Designing a minibinder for a Clonorchis sinensis lipid transfer protein

A site that mixes aromatic and aliphatic side chains with exposed backbone poses a chemical problem: a binder has to cover the greasy surface without stranding the polar groups beside it. The site here lay on the phosphatidylglycerol/phosphatidylinositol transfer protein of Clonorchis sinensis. All structures, and all verdicts on whether a mutation helped, hurt or preserved binding, were computed rather than measured.

Target sequence: MHLQNLLTRIMMVWMLHVTTATFYTKCNVKNARDISLISVMITPCDSIPCTLFKGEMASLDISFTANADIAAGVASAHALYGGFHIRFPHLEGNVCDFVDRSCPIVAGSIYTFTFAKVVDKQLPSTTLSIRWELRDSEGNNFICIELPLQIGEPRSSFGY

Starting minibinder, 63 residues: SQEEYNKESKAQRMKYFNIVKNGGIPLTDEEKEEVMDTLLDLYIAAGVLTQEEKDEIMAVLKQ

Predicted structure:
Amino acid sequence: MHLQNLLTRIMMVWMLHVTTATFYTKCNVKNARDISLISVMITPCDSIPCTLFKGEMASLDISFTANADIAAGVASAHALYGGFHIRFPHLEGNVCDFVDRSCPIVAGSIYTFTFAKVVDKQLPSTTLSIRWELRDSEGNNFICIELPLQIGEPRSSFGY
Amino acid sequence: SQEEYNKESKAQRMKYFNIVKNGGIPLTDEEKEEVMDTLLDLYIAAGVLTQEEKDEIMAVLKQ
Repeated sequence: MHLQNLLTRIMMVWMLHVTTATFYTKCNVKNARDISLISVMITPCDSIPCTLFKGEMASLDISFTANADIAAGVASAHALYGGFHIRFPHLEGNVCDFVDRSCPIVAGSIYTFTFAKVVDKQLPSTTLSIRWELRDSEGNNFICIELPLQIGEPRSSFGY
Repeated sequence: SQEEYNKESKAQRMKYFNIVKNGGIPLTDEEKEEVMDTLLDLYIAAGVLTQEEKDEIMAVLKQ
């Protein structure tokens, strides 16, 4: 009796404290050796896939090591749903505006690309994937990732 | 450019509509409507479709 109750409590506490991983897959880049990915994180992420709530801030953090000098260009985002790629041009911008260091991207350095925005209330509540492409000045991907996401309805502001 | 993006996005919307309408995806009628509804809301959120345009497209789908 006591051992079963203790194991149940331990499992519940373990499940409550286990961090969920941000899942992603890689897509085509021009030269895979130019970049070593360190991490990809979506915030918030309390489920698999991560749920982003309409009207709340969400962020994407991509940390990487540059193995070559990169003349950075445009970052772009597409929603992937039903086999369609929906471009979101208002999420696009110069990579250099989102990295934590001055451009150009220099071999041997570590960079973190951060994109943060309030989740648009016009988005449907659904499961989809987001593809982020970080391109060089010639338009070639040096980072390409796809992340499954859930878009959720706004959360209650009450803690009850 | 924005004009080029809007033209491309409109063509994508018509392509998907034709696939769903013509049975290119093996979905029930309810599933087809749900997929189209969600897809069009994504286009609205992307800034390349209006709610009025969505309502017109959905009306055609339900015929």

From the binder's first helix, Tyr5 lay against target Arg87 and hydrogen-bonded to its backbone, while Tyr16 met target Phe84. From the second, Thr38, Leu39, Leu42 and Tyr43 together covered target Tyr81, Phe84, Ile86, Pro124, Thr126 and Leu128. On that same helix, Asp41 touched target Pro124, and Ala45 and Ala46 sat by target Phe88.

1. R13F with A45L was worth a look, because it improved predicted binding. Binder Leu45 kept alanine's contacts with target Phe88 and Leu123, gave up Gln122 and reached His90 and Asp120. In the first helix, Phe13 only grazed target Phe84, where arginine had made no lasting contact, and Gln2 gained a hydrogen bond to target Arg87. Greater burial at position 45 was a plausible cause, though neither mutation was tested alone. Both were carried forward.

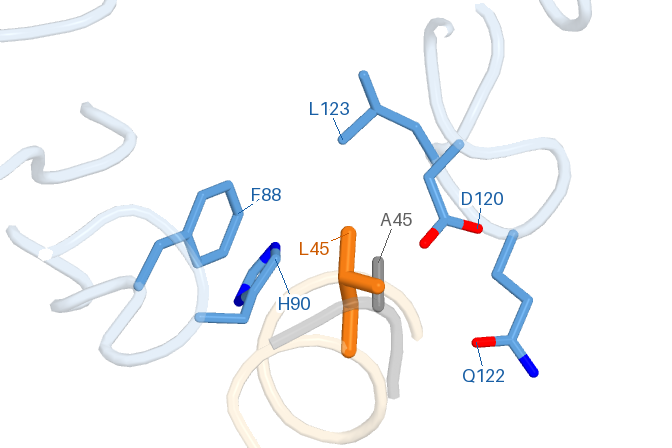
A45L is shown with the old side chain in gray, the new one in orange, and target Phe88, His90, Asp120, Gln122 and Leu123 in blue. Dashes in these pictures mark polar contacts in a single prediction; a bond that most other predictions lack is treated as absent in the text.

2. For Y16V, G23K and T38L, the direction of predicted binding was steeply downward from the best design so far. Binder Tyr16 had covered target Phe84, and Thr38 had met target Tyr81, Pro124 and Thr126, while the binder's loop residue Gly23 had no regular partner. The variant could not be placed reliably on the target, so its contacts were unknown, and it was dropped.

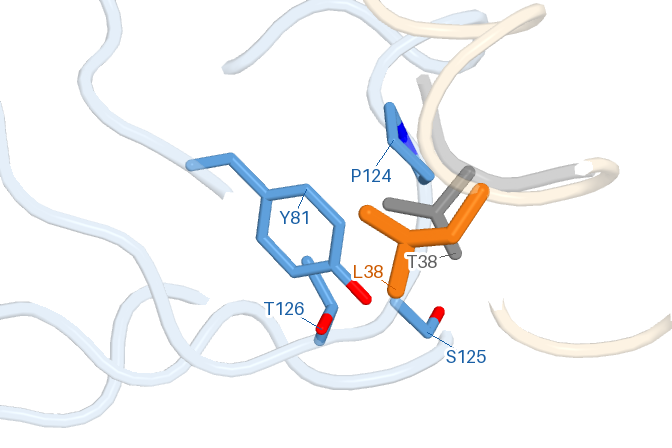
T38L is shown near target Tyr81, Pro124, Ser125 and Thr126, with the variant laid onto the earlier design's pose.

3. When the binder took on Q2E, Q12R and D41R, its predicted engagement with the target was enhanced. Binder Arg41 kept aspartate's contact with target Pro124 and added hydrogen bonds to the backbone of Gln122 and Leu123. Arginine's long reach and donor groups suit backbone carbonyls, which may have outweighed the like charge of nearby target Lys54. Binder Glu2 lost the hydrogen bond to target Arg87, and Arg12 touched target Phe84 more lightly than glutamine had. All three mutations were kept.

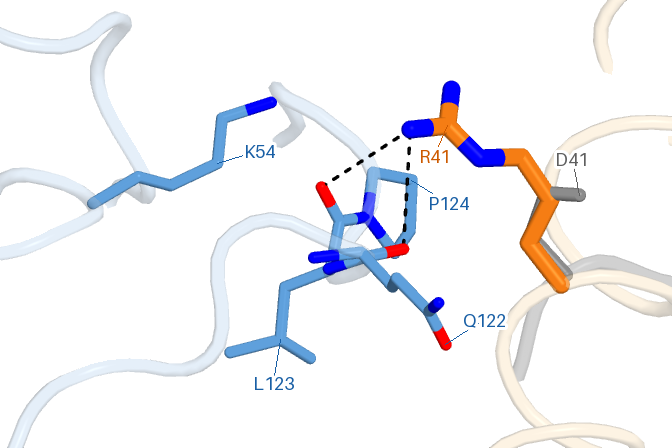
D41R is shown with target Lys54, Gln122, Leu123 and Pro124.

4. Predicted binding by the L42F and L45K variant fell far behind that of the best design so far. Binder Leu42 had nestled among target Tyr81, Ile86, Pro124 and Leu128, and Leu45 against target Gln122 and Leu123. No dependable arrangement emerged for the variant, so crowding by the ring or the cost of burying lysine's charge remained conjecture. Both leucines stayed.

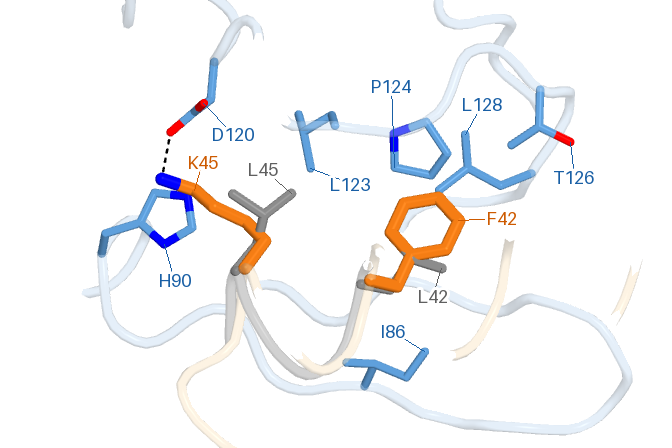
L42F and L45K are shown with target Ile86, His90, Asp120, Leu123, Pro124 and Leu128.

5. Carrying L39H and Y43M, the binder was predicted to bind far worse than the best design so far. Binder His39 still met target Tyr81 and Phe84, but offered those rings a more polar surface than leucine. Met43 merely brushed target Ile86, whereas tyrosine had covered both Phe84 and Ile86. Either change could have weakened the hydrophobic patch, and neither was kept.

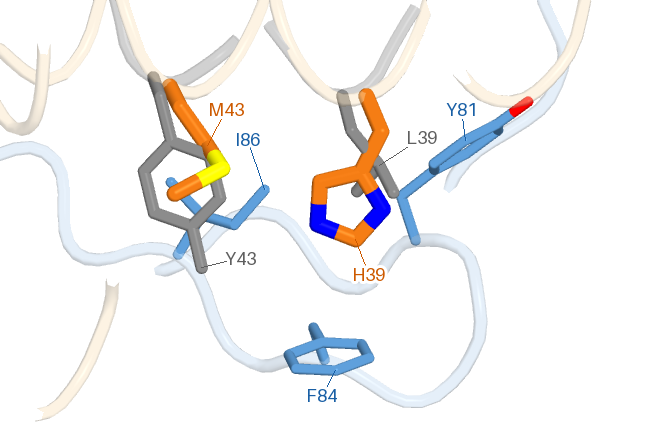
L39H and Y43M are shown with target Tyr81, Phe84 and Ile86.

6. Y5W, F13Y and Y43Q deserved a look, because together they severely impaired predicted binding. They replaced binder Tyr5, which had bonded to the backbone of target Arg87, Phe13, which had skimmed target Phe84, and Tyr43, which had covered target Phe84 and Ile86. The modelled complex was too uncertain to show which replacement mattered, and the variant was discarded.

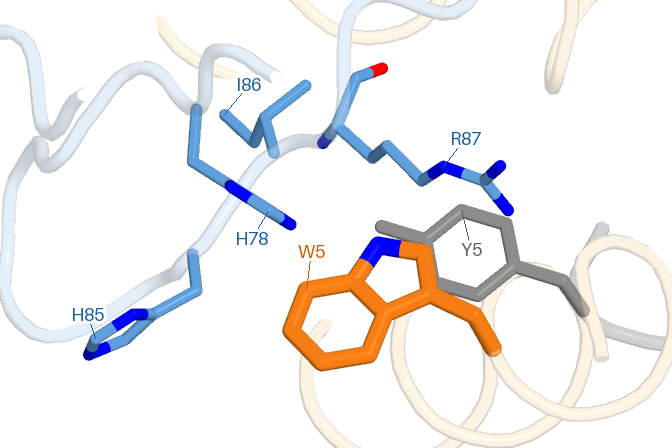
Y5W is shown with target His78, His85, Ile86 and Arg87.

7. For L39Q and L45I, predicted binding moved downward. Binder Gln39 held on to target Tyr81 but lost Phe84, while Ile45 added target Phe88 to leucine's contacts with Gln122 and Leu123. Placing a polar amide beside the aromatic rings may have cost more than that addition returned. The pair was not retained.

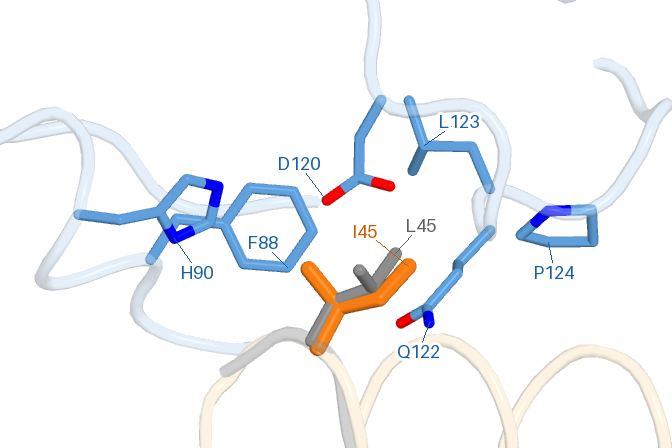
L45I is shown with target Phe88, His90, Asp120, Gln122, Leu123 and Pro124.

8. When the binder took on Y16W and L39W, its expected engagement was greatly impaired. Binder Tyr16 and Leu39 had both leaned on target Phe84, with Leu39 also touching target Tyr81. Two bulky indoles may have been too much for that shared space, although no trustworthy complex was available to confirm it. Both mutations were dropped.

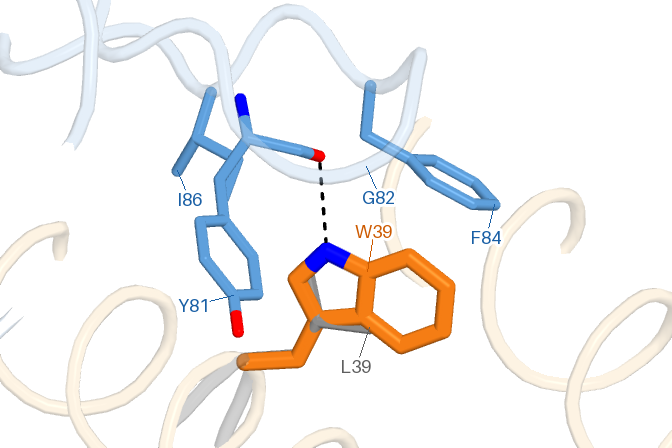
L39W is shown with target Tyr81, Gly82, Phe84 and Ile86.

9. Computed binding by the L39F, R41T and L45V variant trailed that of the best design so far by a wide margin. Binder Phe39 added target Gly82 to its neighbors, and Val45 added target Phe88. Thr41 still touched target Pro124 but lacked arginine's hydrogen bonds to the backbone of Gln122 and Leu123. That loss, or a poorer fit of the other side chains, could have been responsible. The variant was set aside.

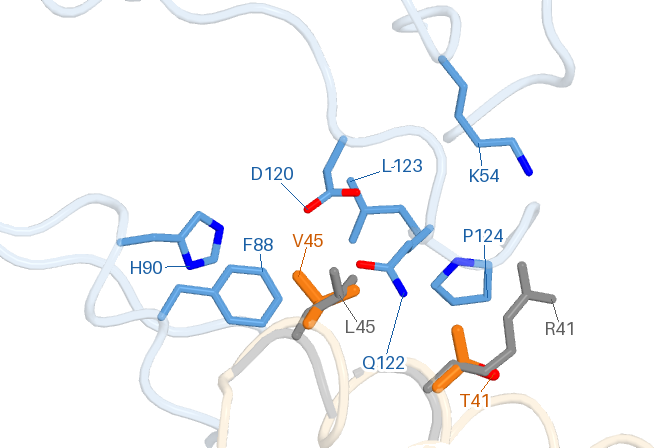
L45V and R41T are shown with target Lys54, Phe88, Gln122, Leu123 and Pro124.

10. Carrying Y16V and T38L, the binder was expected to bind far worse than the best design so far. As in variant 2, it found no convincing position, which suggested that G23K had not been needed for that loss. Binder Val16 lacked the ring that had met target Phe84, and Leu38 changed the shape facing target Tyr81, Pro124 and Thr126. Their effects could not be separated, and neither was kept.

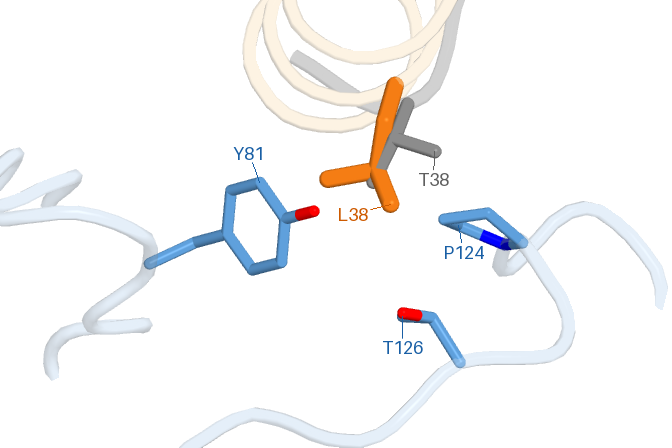
T38L is shown with target Tyr81, Pro124 and Thr126.

11. Y16F, T38I and L45Y merited a look, because together they improved predicted binding. Binder Leu45 had touched target Gln122 and Leu123, whereas Tyr45 spread over target Phe88, His90, Asp120 and Leu123 and hydrogen-bonded to His90. A ring tipped with a hydroxyl seemed well suited to this partly polar corner. Binder Phe16 and Ile38 kept their predecessors' contacts while shedding hydroxyls, and preserved the ring and the beta-branching that variant 10 had removed. All three were carried forward and shared the credit.

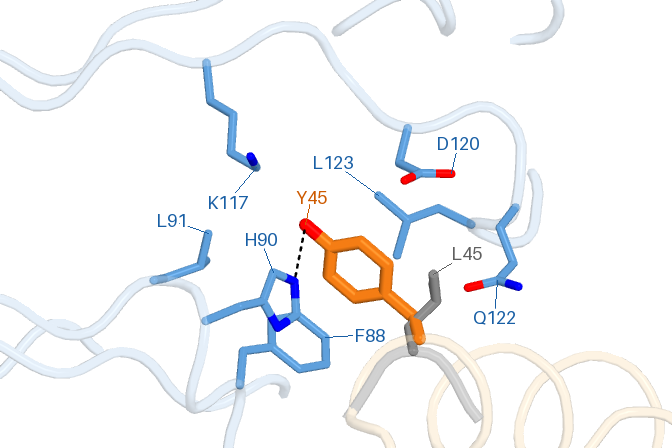
L45Y is shown with target Phe88, His90, Asp120, Gln122 and Leu123.

12. For R41L and Y45R, the predicted direction of binding was downward. Binder Arg45 formed a salt bridge with target Asp120 and a hydrogen bond to Gln122, but abandoned Phe88 and His90. Binder Leu41 retained target Pro124 and lost the backbone hydrogen bonds. The new charge pair apparently did not repay these losses, and the variant was rejected.

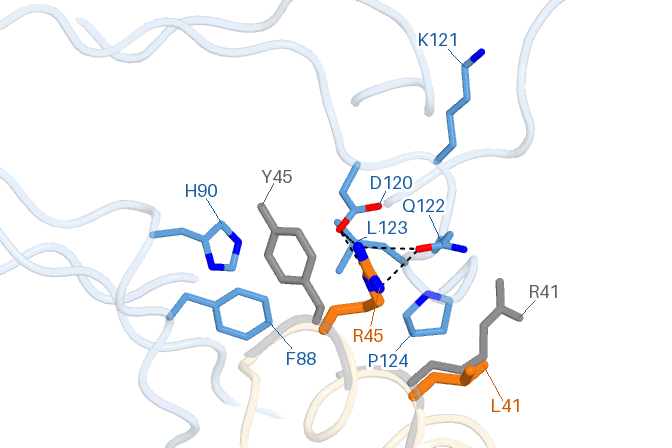
Y45R and R41L are shown with target Phe88, His90, Asp120, Gln122, Leu123 and Pro124.

13. When the binder took on I38V and L39A, its modelled engagement was sharply impaired. Binder Val38 still met target Tyr81, Pro124 and Thr126, and Ala39 still met target Tyr81 and Phe84, but the smaller side chains presumably buried less surface. Hydrogen bonds from binder Tyr5 and Arg41 to the backbone of target His85 and Gln122, respectively, also disappeared. Ile38 and Leu39 stayed.

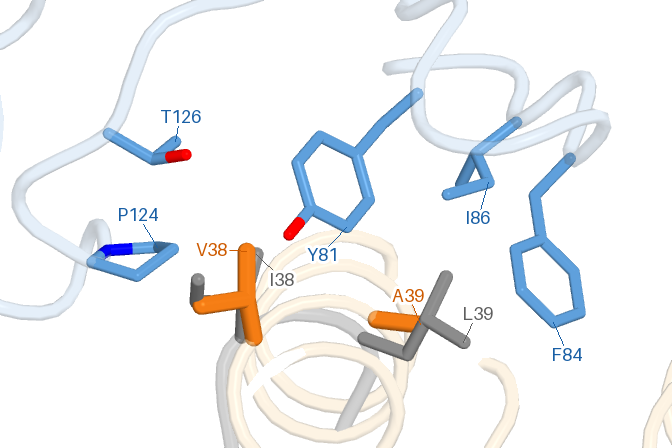
I38V and L39A are shown with target Tyr81, Phe84, Ile86, Pro124 and Thr126.

14. Predicted binding by the A46L and L49F variant surpassed that of the best design so far. Binder Leu46 met target Phe88 as alanine had, perhaps covering more of the ring, while loop position 49 made no lasting target contact before or after. Elsewhere, binder Arg12 gained hydrogen bonds to the side chain and backbone of target His85. Binder Tyr5 reached target Pro89 but lost its bond to His85, and binder Arg41 lost its bonds to the target backbone. These mixed shifts did not clearly explain the gain. Both mutations were kept.

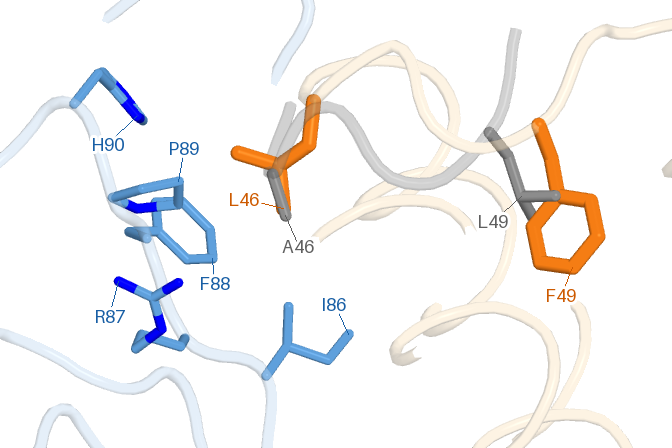
A46L and L49F are shown with target Ile86, Arg87, Phe88, Pro89 and His90.

15. Carrying F16N, R41Y and L46A, the binder was computed to bind far worse than the best design so far. Binder Phe16 had covered target Gly83 and Phe84, Arg41 had rested on target Pro124, and Leu46 on target Phe88. Less hydrophobic cover for the target's phenylalanines was a reasonable suspicion, but the variant's placement was too doubtful to check it. None of the mutations was retained.

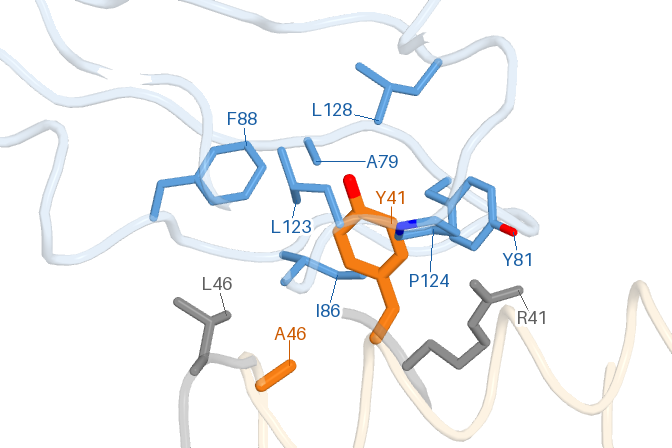
R41Y and L46A are shown with target Tyr81, Ile86, Phe88, Leu123 and Pro124.

16. E34L with L42M was worth a look, because it left predicted binding about where it was. In the binder's second helix, Leu34 lost glutamate's hydrogen bond to target Tyr81 and hardly reached that ring. Binder Met42 kept target Ile86 and Pro124 and exchanged Leu128 for Tyr81. A flexible chain of roughly leucine's size seemed tolerable, unless the two mutations offset each other. The best design so far stood unchanged.

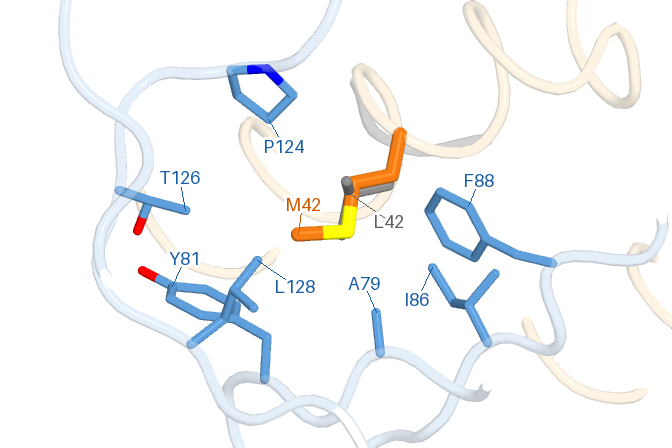
L42M is shown with target Tyr81, Ile86, Phe88, Pro124 and Leu128.

17. For R12Y, I38A and L42W, predicted binding went steeply downward. Binder Trp42 touched more of the target than leucine had and hydrogen-bonded to target Tyr81, but Ala38 lost target Pro124 and Thr126. Binder Tyr12 kept the bond to the backbone of target His85 and lost the one to its side chain. Binder Phe16, Glu34 and Val35 also lost interactions around target Tyr81 to Gly83, as though the indole had wedged the surfaces apart. The variant was dropped.

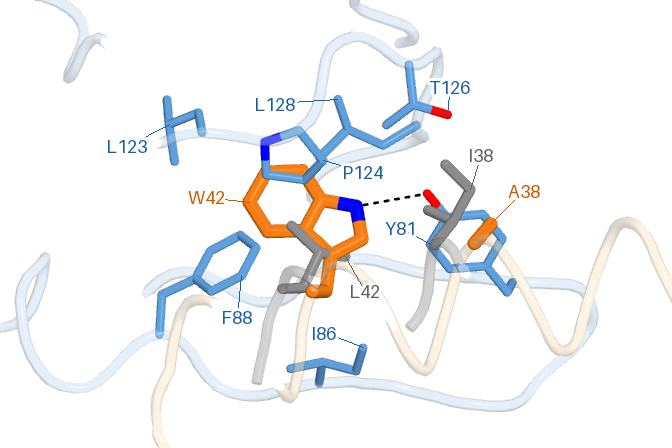
L42W and I38A are shown with target Tyr81, Ile86, Phe88, Pro124, Thr126 and Leu128.

18. When the binder took on L39Y and L42F, its predicted engagement was greatly impaired. Binder Tyr39 hydrogen-bonded to the backbone of target Tyr81 and Gly82 but left Ile86, and Phe42 newly reached target Phe88, Leu123, Thr126 and Ile151. Meanwhile, binder Arg12 and Glu34 lost their hydrogen bonds to the side chains of target His85 and Tyr81, and Phe16 left target Gly83. The larger rings may have gained local contact at the expense of overall fit. Neither was kept.

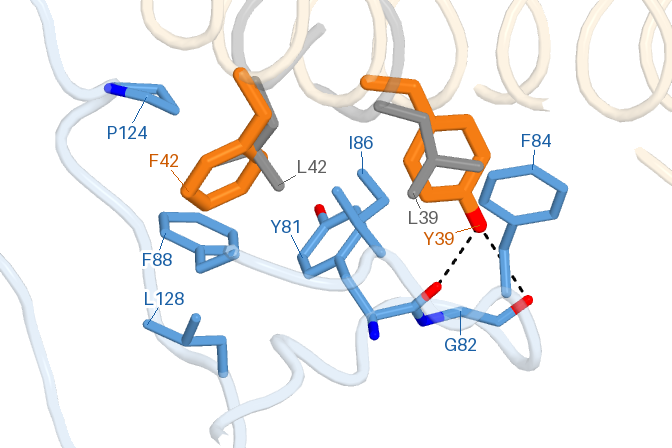
L42F and L39Y are shown with target Tyr81, Gly82, Phe84, Ile86, Phe88 and Pro124.

The best design overall was variant 14, which had a confidently modelled interface and was predicted to bind far better than the start. Relative to the starting sequence, it carried Q2E, Q12R, R13F, Y16F, T38I, D41R, A45Y, A46L and L49F.

Final sequence: SEEEYNKESKARFMKFFNIVKNGGIPLTDEEKEEVMDILLRLYIYLGVFTQEEKDEIMAVLKQ

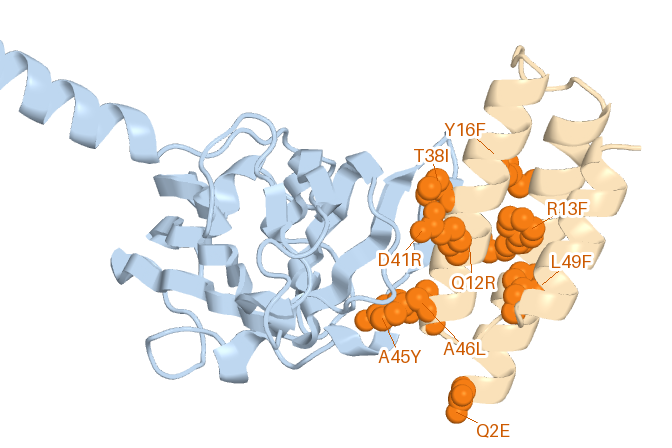
The final complex is shown with the target in pale blue, the binder in pale orange and the side chains that differ from the start as orange spheres.

Against this target, the predictions favored a core of medium-sized aliphatic side chains, with binder Ile38, Leu39 and Leu42 set against target Tyr81, Phe84, Ile86 and Pro124. Around it they favored aromatic rings at binder positions 16 and 43 for target Phe84, tyrosine at 45 for target Phe88 and His90, and leucine at 46. Binder Tyr5, Arg12 and Glu34 supplied hydrogen bonds to target Arg87, His85 and Tyr81. Arginine was also favored at binder position 41, although its backbone hydrogen bonds were absent from the final model.

The predictions disfavored every variant that replaced binder Leu39 or Tyr43, put an aromatic ring at 42 or a positive charge at 45, or shrank Ile38. They also disfavored those with leucine at 38, or with valine, asparagine or tryptophan at 16. Because mutations always came in groups, each of these preferences remained an inference. Overall, the predictions favored side chains of matching size and polarity over those that simply touched more of the target.